# Reshaping a nanobody against a Pedobacter DUF6624 protein

The starting design was a nanobody (VHH) modelled against a DUF6624 domain-containing protein from Pedobacter.

Target sequence: MKISLFFLLSFIALNSFGQSKINSALAKSINMMFEEDQKWRAEYNKINFGEKSDYDEPTVNKMLAETDSGNLILAKKIILKYGFPGYNLVGTEASNQFWSIIQHCDDDLILQKKALFLMDKEVKRKNASASNNAMLRDRILVSEGKKQIYGTQVRYNVELKKSQPFPITDPENVDIRRKSVGLTTLAEYLKLFNR

Starting nanobody: QVQLVESGGGSAQPGGSLRLSCAVSGSKYMIIDAGWFRQAPGKQRELVARINLYSGITNYADSVKGRFTISRDNGWNTVYLQSNSLKPEDSAVYYCNVDARDTYLDLYVEYWGQGTQVTVSS

The predicted pose of the binder on its target:
Amino acid sequence: MKISLFFLLSFIALNSFGQSKINSALAKSINMMFEEDQKWRAEYNKINFGEKSDYDEPTVNKMLAETDSGNLILAKKIILKYGFPGYNLVGTEASNQFWSIIQHCDDDLILQKKALFLMDKEVKRKNASASNNAMLRDRILVSEGKKQIYGTQVRYNVELKKSQPFPITDPENVDIRRKSVGLTTLAEYLKLFNR
Amino acid sequence: QVQLVESGGGSAQPGGSLRLSCAVSGSKYMIIDAGWFRQAPGKQRELVARINLYSGITNYADSVKGRFTISRDNGWNTVYLQSNSLKPEDSAVYYCNVDARDTYLDLYVEYWGQGTQVTVSS
């Protein structure tokens, strides 16, 4: 009886530590990075599509540059200390928001490649988005002038007035690869760009 | 928007050289890579050479390897095609092409120049 009670308490305590892993301070920090990023991108979009912004264009451009620079610094610190923050560390929302911040670090391909390498490990543990990982992988490949794997990166052809994917490795089998990471077919995806 | 203006075309003798230039202008876009295409009368437009901004990796059509060199200035304001050992088969309209990304809109656009004529006498 006494030995069984101590064993159960030790098992319960170990279980509680193993399941309670959310770093709410880190999740909130990522949320704040994402909210600032989205705010100034929304204002930029208003100006580019002829809509009224509460801010003049020089202010929006300055805030975009400062936000991108600040988020790059913070993303590097997060990667260094925690690796890629997966679902069990920050929750689904903040993990996906961090991926979006990495996507927007276009000026630091070295950081994006490091983040991708770490994110691959989290995806294998089902602790990060396989589809977001696929998009980041394709973005890096396209930045390097290489064929993409999943066809997630699309460019507008001004002569044809149509959007087409960047070159795809083994395009005949792309939909098998897309399905394996939770993406729709390439044909369905391309409809979003050619409507 | 990005705009592309080619120059440096003209006439050459077989074995001669021409240097094509493509002036790249525009703001708020990041050039991912640039290339040269050509189109002879009655033929489809074909890739001649490409260069990637980040890696500096170049690719050439087999028909121009060892004779043509693609390059760019440090700011990507100008892309060059040094065309040596010219042959009559090289006669075509040469087009500059870039793939660009708007950094903030995640919008990728492929841009084309208006073309410059290269004529190699037979």
């Amino acid at each position: 009886m006494k030995i069984s009670l101590f064993f159960l308490l030790s098992f319960i305590a170990l279980n509680s530590f193993g399941q309670s892993k959310i770093n709410s301070a880190l999740a909130k920090s990522i949320n704040m990075m994402f909210e600032e990023d989205q705010k100034w991108r929304a204002e930029y979009n208003k100006i580019n599509f002829g809509e009224k912004s509460d801010y003049d264009e020089p202010t929006v451009n300055k805030m975009l540059a400062e936000t991108d620079s600040g988020n790059l610094i913070l993303a590097k610190k997060i990667i260094l200390k925690y690796g890629f923050p997966g679902y069990n560390l920050v929750g689904t929302e903040a993990s996906n928001q961090f991926w979006s911040i990495i996507q927007h670090c276009d000026d630091d391909l070295i950081l994006q490649k490091k983040a991708l390498f770490l994110m691959d490990k989290e995806v294998k543990r089902k602790n990060a988005s396989a589809s977001n990982n696929a998009m980041l992988r394709d973005r890096i490949l396209v930045s390097e002038g290489k064929k993409q794997i999943y066809g997630t990166q699309v460019r507008y052809n001004v002569e044809l007035k149509k959007s087409q994917p960047f070159p795809i490795t083994d395009p005949e089998n792309v939909d098998i690869r897309r399905k394996s990471v939770g993406l729709t077919t390439l044909a369905e995806y391309l409809k979003l760009f050619n409507r | 928007q990005v705009q592309l203006v080619e120059s440096g075309g003209g006439s050459a003798q077989p074995g001669g050289s021409l240097r094509l230039s493509c002036a790249v202008s525009g703001s708020k876009y990041m050039i991912i890579d640039a290339g040269w295409f050509r189109q002879a009368p009655g033929k489809q437009r074909e890739l001649v050479a490409r260069i990637n901004l980040y890696s500096g990796i170049t690719n050439y059509a087999d028909s121009v390897k060892g004779r043509f060199t693609i390059s760019r200035d440090n700011g990507w304001n100008t892309v060059y095609l040094q065309s040596n050992s010219l042959k009559p088969e090289d006669s075509a309209v040469y087009y500059c092409n870039v793939d660009a990304r708007d950094t903030y809109l995640d919008l990728y656009v492929e841009y084309w120049g208006q073309g410059t004529q290269v004529t190699v006498s037979s």

Residues are numbered sequentially along each chain, not by an antibody scheme. Nothing was measured in a laboratory: every structure and every outcome came from prediction.

CDR3 supplied most of the interface. Its Y104 and L105 lay against the target helix bearing Y44, while Y108 and E110 paired backbones with the target strand at Y156. Binder D99, R101 and D106 formed salt bridges with target R155, D106 and R139, respectively. CDR1 reached target N48 and S143, and CDR2 sat by target L109 and S143 to G145.

Each mutant was made from, and compared with, the reference, meaning the best design so far.

## K28R/Y104G

In the binder, K28 of CDR1 hydrogen-bonded to target N48. Y104 rested on target Y44 and L64, and its backbone bonded to target R41.

The pair was predicted to be beneficial and became the reference. R28 reached target Y44 and N61, G104 kept only glancing contact, and binder T103 took over the backbone bond. Removing the ring may have made room for the arginine.

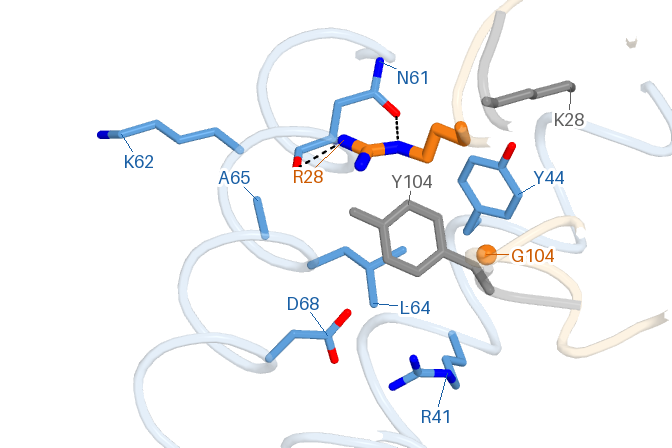
Y104G and K28R near target R41, Y44, N61 and L64, with old side chains gray, new ones orange and target residues blue. Each close-up shows one of several predicted models, with close polar atoms joined by dashes; the description keeps to bonds found in a majority of the models.

## I32T/A100M/G104Y/Y108N

Binder I32 touched target V142, A100 had no stable partner, and G104 skimmed the helix. Y108 lay against target V142, R155 and F166 and hydrogen-bonded to target Q153.

The mutant came out far behind in the prediction and was dropped. It could not be placed reliably on the target, so no contacts explain the loss.

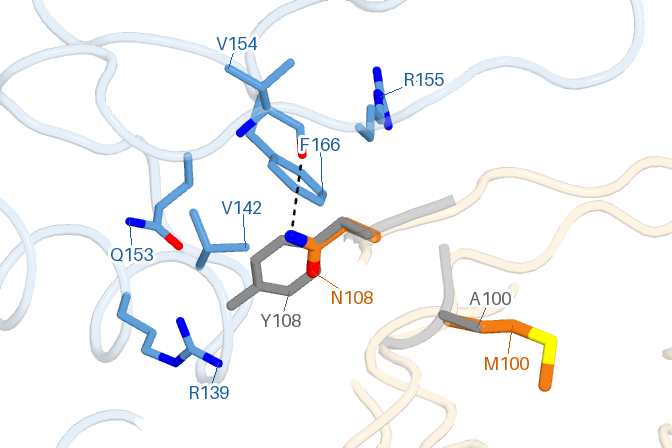
Y108N and A100M near target R139, V142, R155 and F166.

## V109E/E110D

At the end of CDR3, V109 touched target Y156. Binder E110 formed a salt bridge with target R155 and a hydrogen bond with target N157.

The predicted effect was negative, and the reference stood. E109 still touched target Y156, but D110 lost both of those interactions while keeping its backbone pairing with Y156. Aspartate, one carbon shorter, may have lacked the reach.

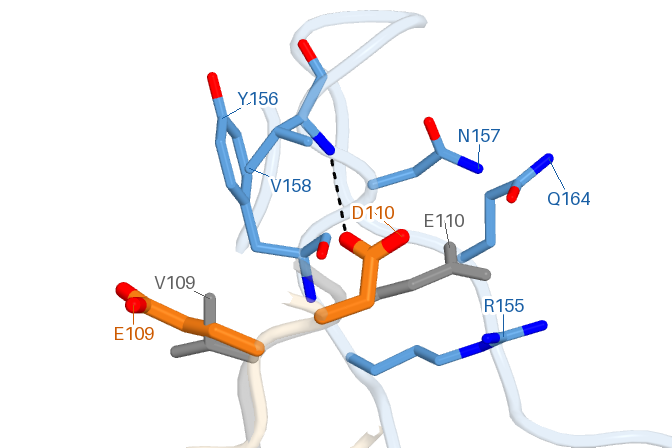
E110D and V109E beside target R155, Y156, N157 and V158.

## Y29L/L107I

Neither Y29 in CDR1 nor L107 in CDR3 had a lasting contact with the target.

The mutant came out ahead in the prediction, and both replacements were kept. The new side chains also lacked steady partners, although binder Y54 gained contact with target E144. The contacts offer no clear explanation.

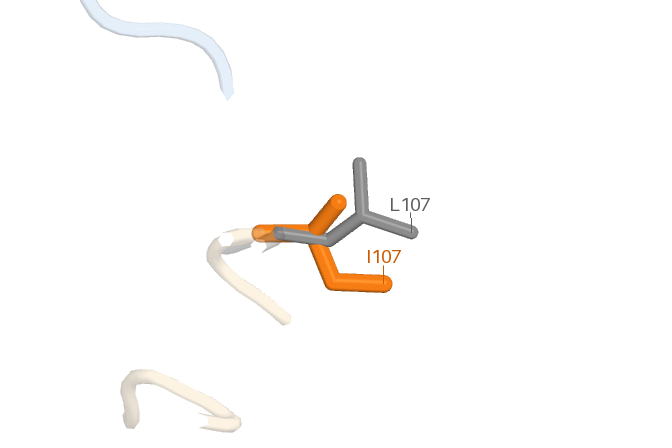
L107I, with no target residue close enough to be drawn.

## M30Y/E110F

Binder M30 rested on target D106, and binder E110 lay along target R155 and hydrogen-bonded to target N157.

This pair was predicted to weaken binding greatly and was discarded. Y30 only grazed the target loop. F110 kept the backbone pairing but lost the bond to N157, suggesting that a ring substitutes poorly for a carboxylate on this polar surface.

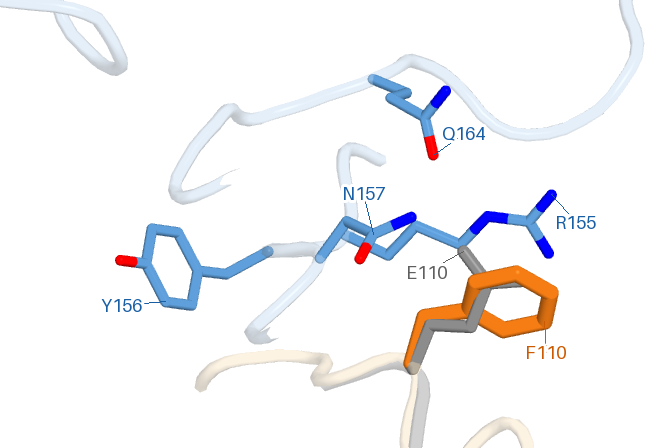
E110F beside target R155, Y156 and N157.

## N52L/D102L/T103A/E110W

N52 in CDR2 hydrogen-bonded to the backbone of target S143. In CDR3, D102 brushed target Y44, the T103 backbone bonded to target R41, and E110 held the target strand.

The predicted effect was strongly negative, so the reference stayed. No dependable pose emerged. Exchanging four polar side chains for hydrophobic ones probably cost hydrogen bonds, but no single replacement can be blamed.

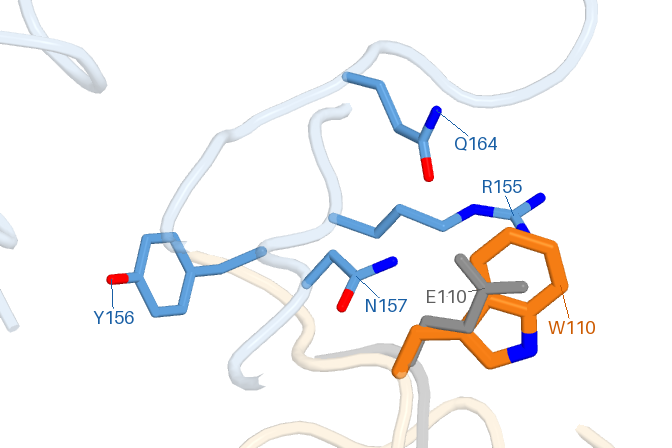
E110W beside target R155, Y156 and N157.

## M30R/Y54R/T103L

Binder M30 touched target D106, Y54 in CDR2 lay on target L109 and E144, and binder T103 bonded through its backbone to target R41.

These replacements were predicted to strengthen binding and were carried forward. R30 formed a salt bridge with target D107, and R54 hydrogen-bonded to the backbone of target D106. L103 kept the backbone bond and also touched that aspartate. Positive charge plausibly suited this acidic loop, even though binder R101 lost its salt bridge there.

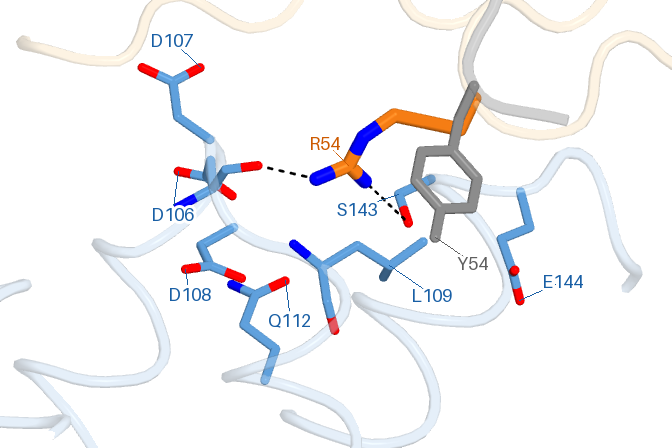
Y54R near target D106, D107, L109 and S143.

## D99E/Y108N

In CDR3, D99 formed a salt bridge with target R155 and touched target F166. Y108 spread across both, as well as target V142 and Q153.

The mutant was predicted to be strongly deleterious and was set aside. E99 kept the salt bridge but left F166, while N108 kept the strand pairing but lost V142 and Q153. A longer acid may have strained the loop, although the two replacements were not separated.

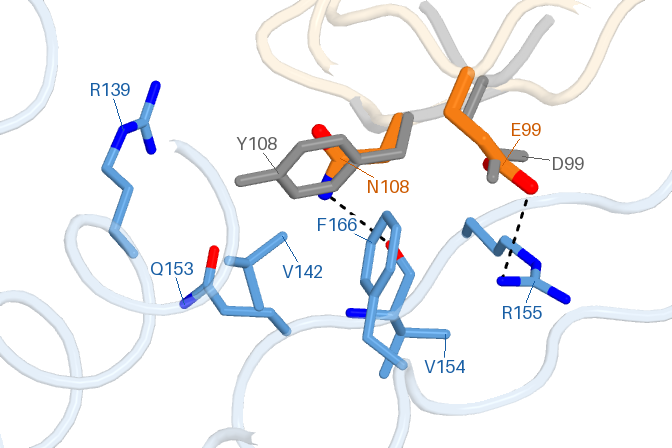
Y108N and D99E near target V142, Q153, R155 and F166.

## N52L/R54N/L103F

Binder N52 and R54 hydrogen-bonded to the backbones of target S143 and D106, respectively. Binder L103 contacted target R41 and D106.

The prediction put this mutant far behind, leaving the reference in place. As with the earlier mutant containing N52L, its placement was uncertain. Leucine cannot make asparagine's side-chain hydrogen bond, which is one possible shared cause.

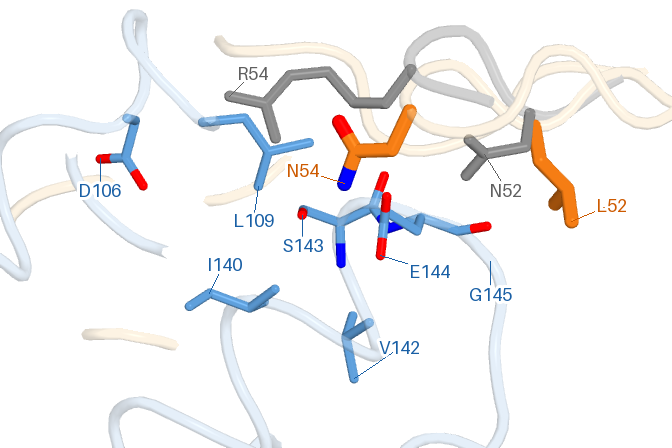
R54N and N52L, laid onto the earlier design's pose, near target D106, S143 and E144.

## S55R/Y108W

S55 in CDR2 hydrogen-bonded to the backbone of target E144, and binder Y108 occupied the patch between target V142 and F166.

The pair was predicted to be neutral and was not adopted. W108 preserved most of tyrosine's interactions. R55 kept the backbone bond and added packing, but it approached the positive target K146, and binder R45 lost its salt bridge with target E159. Gains and losses may have cancelled.

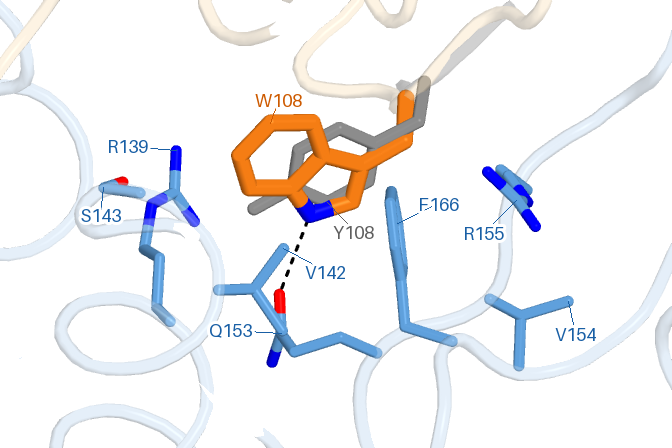
Y108W among target V142, S143, Q153, R155 and F166.

## I32V/S55H/L105S/Y108N

Binder I32 touched target S143, and binder S55 bonded to target E144. In CDR3, L105 lay on target Y44, N45 and N48, while Y108 still covered its broad patch.

The combination was predicted to be beneficial and became the reference. The pose shifted: H55 settled against target L109 and hydrogen-bonded to target S143, and binder R28 gained a salt bridge with target E57. V32 and S105 had no steady partners, while N108 retained target Y156 and F166.

Y108N had already appeared in two heavy predicted losses. Its acceptance here suggests that the ring was dispensable in the shifted pose, and shows why a replacement cannot be judged apart from its companions.

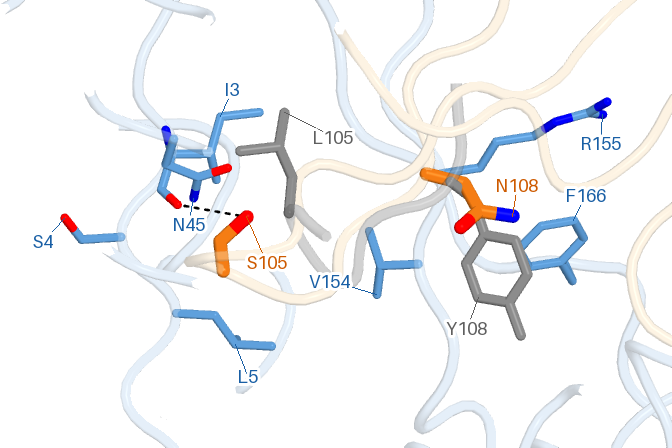
Y108N and L105S with target N45, V154, R155 and F166.

## I31P/D99E

I31 in CDR1 had no regular target contact, whereas binder D99 paired with target R155.

The predicted effect was large and negative, and the reference was retained. P31 made no steady contact. E99 kept the salt bridge and touched target F166, but binder N97 lost its hydrogen bond to target R155. With D99E now in two large losses, side-chain length seemed to matter as well as charge.

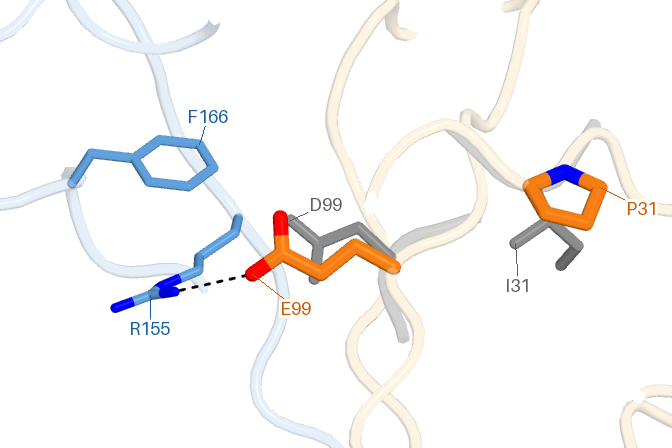
D99E and I31P with target R155 and F166.

## R28T/D99W/G104R/S105F

Binder R28 and D99 formed salt bridges with target E57 and R155. The backbone of binder G104 bonded to target N45, and S105 had no stable partner.

This mutant was predicted to weaken binding sharply and was rejected. It yielded no trustworthy pose. Losing both charged partners is a plausible cause, as is crowding from three bulkier CDR3 side chains.

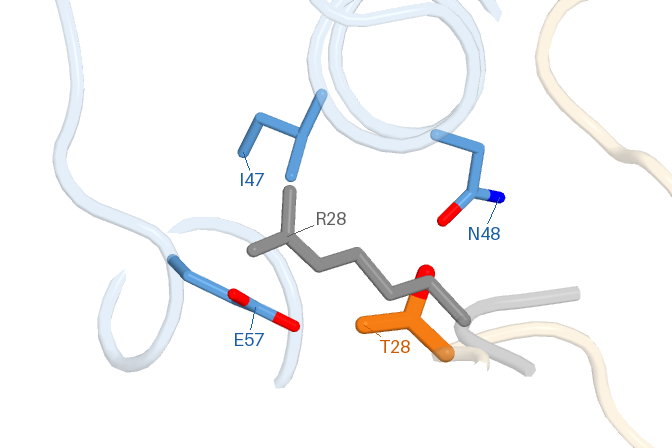
R28T, laid onto the earlier design's pose, near target I47, N48 and E57.

## I31P/I57V

Binder I31 still lacked a steady contact, and I57 in CDR2 leaned on target L109.

The mutant came out ahead in the prediction and replaced the reference. V57 now touched target E144, while P31 found no partner. The cause is unclear, though proline may have stiffened CDR1. Its tolerance here points further toward D99E as the problem in I31P/D99E.

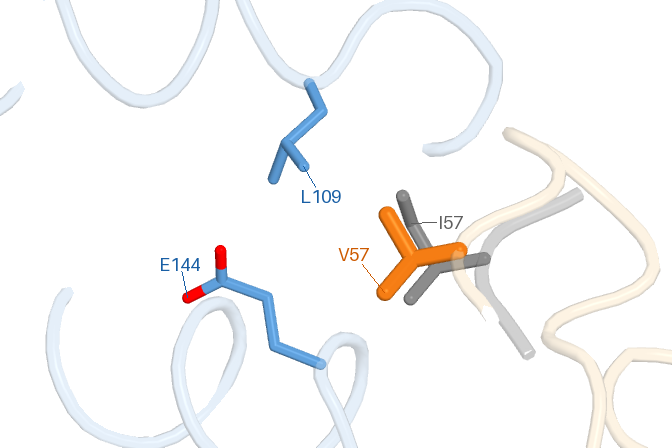
I57V near target L109 and E144.

## N59G/S105A

N59 in CDR2 lightly brushed target E144 and G145, and S105 in CDR3 had no persistent contact.

The pair was predicted to be highly deleterious and was not kept. G59 had no steady partner, A105 grazed target N45, and binder R28 lost packing against target I47 and E57. These modest changes hardly explain so large an effect, although glycine may have loosened the support for CDR2.

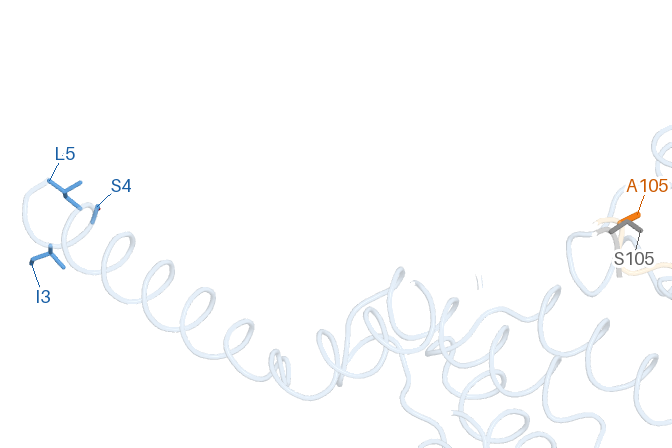
S105A with target I3, S4 and L5.

## R28K/L29Y/N108D

Binder R28 touched target I47 and formed a salt bridge with target E57. Binder L29 skimmed target Y44, and N108 in CDR3 contacted target Y156 and F166.

The mutant came out about level in the prediction, so the reference was unchanged. K28 lost the salt bridge and moved to target N48, Y29 remained peripheral, and D108 kept asparagine's contacts. New links from binder S27 to target E57 and from binder D106 to target R41 may have compensated.

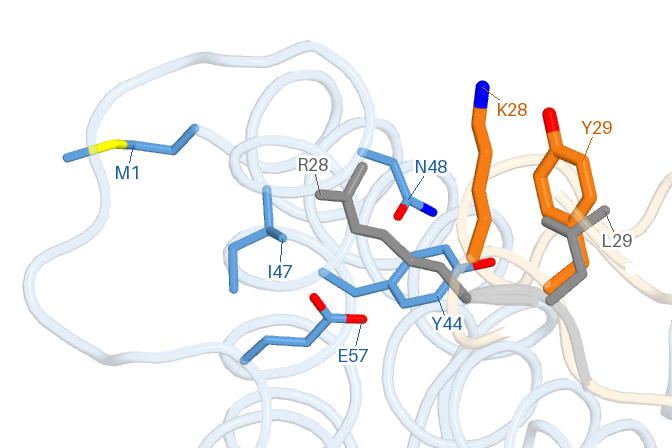
R28K and L29Y near target Y44, I47, N48 and E57.

## The resulting design

The best design was the reference established by I31P/I57V. It came out far ahead of the start in the prediction, with a confidently modelled interface, and carried K28R/Y29L/M30R/I31P/I32V/Y54R/S55H/I57V/T103L/Y104G/L105S/L107I/Y108N.

Final nanobody: QVQLVESGGGSAQPGGSLRLSCAVSGSRLRPVDAGWFRQAPGKQRELVARINLRHGVTNYADSVKGRFTISRDNGWNTVYLQSNSLKPEDSAVYYCNVDARDLGSDINVEYWGQGTQVTVSS

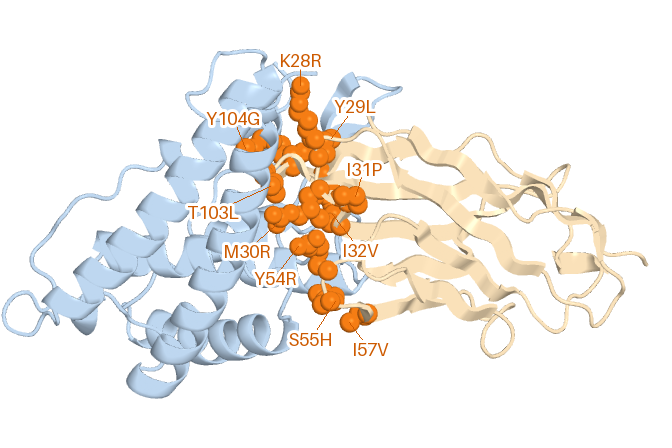
The whole final complex, with the target pale blue, the binder pale orange and side chains that differ from the start as orange spheres.

## What this target wants from a binder

The predictions favored a CDR3 whose backbone paired with target Y156 at binder positions 108 and 110, with binder D99 and E110 engaging target R155. Position 108 accepted aromatic or small polar side chains, depending on context. Binder R101 and D106, never varied, supplied salt bridges to target D106 and R139.

Elsewhere, the favored design set arginines against acids: binder R28, R30 and R54 ended up at target E57, D68 and D107, though lysine was tolerated at 28. It offered hydrogen-bonding N52 and H55 to target S143, and hydrophobic L103 to target Y44 and L64, followed by small residues at binder 104 and 105.

Because replacements always came in groups, the cautions are inferences. The predictions argued against lengthening binder D99, shortening E110 or making it aromatic, putting leucine at 52, and combining N59G with S105A. Around target R155, even mutants that preserved these acids' charge fell behind, so the favored choice remained aspartate at binder 99 and glutamate at 110.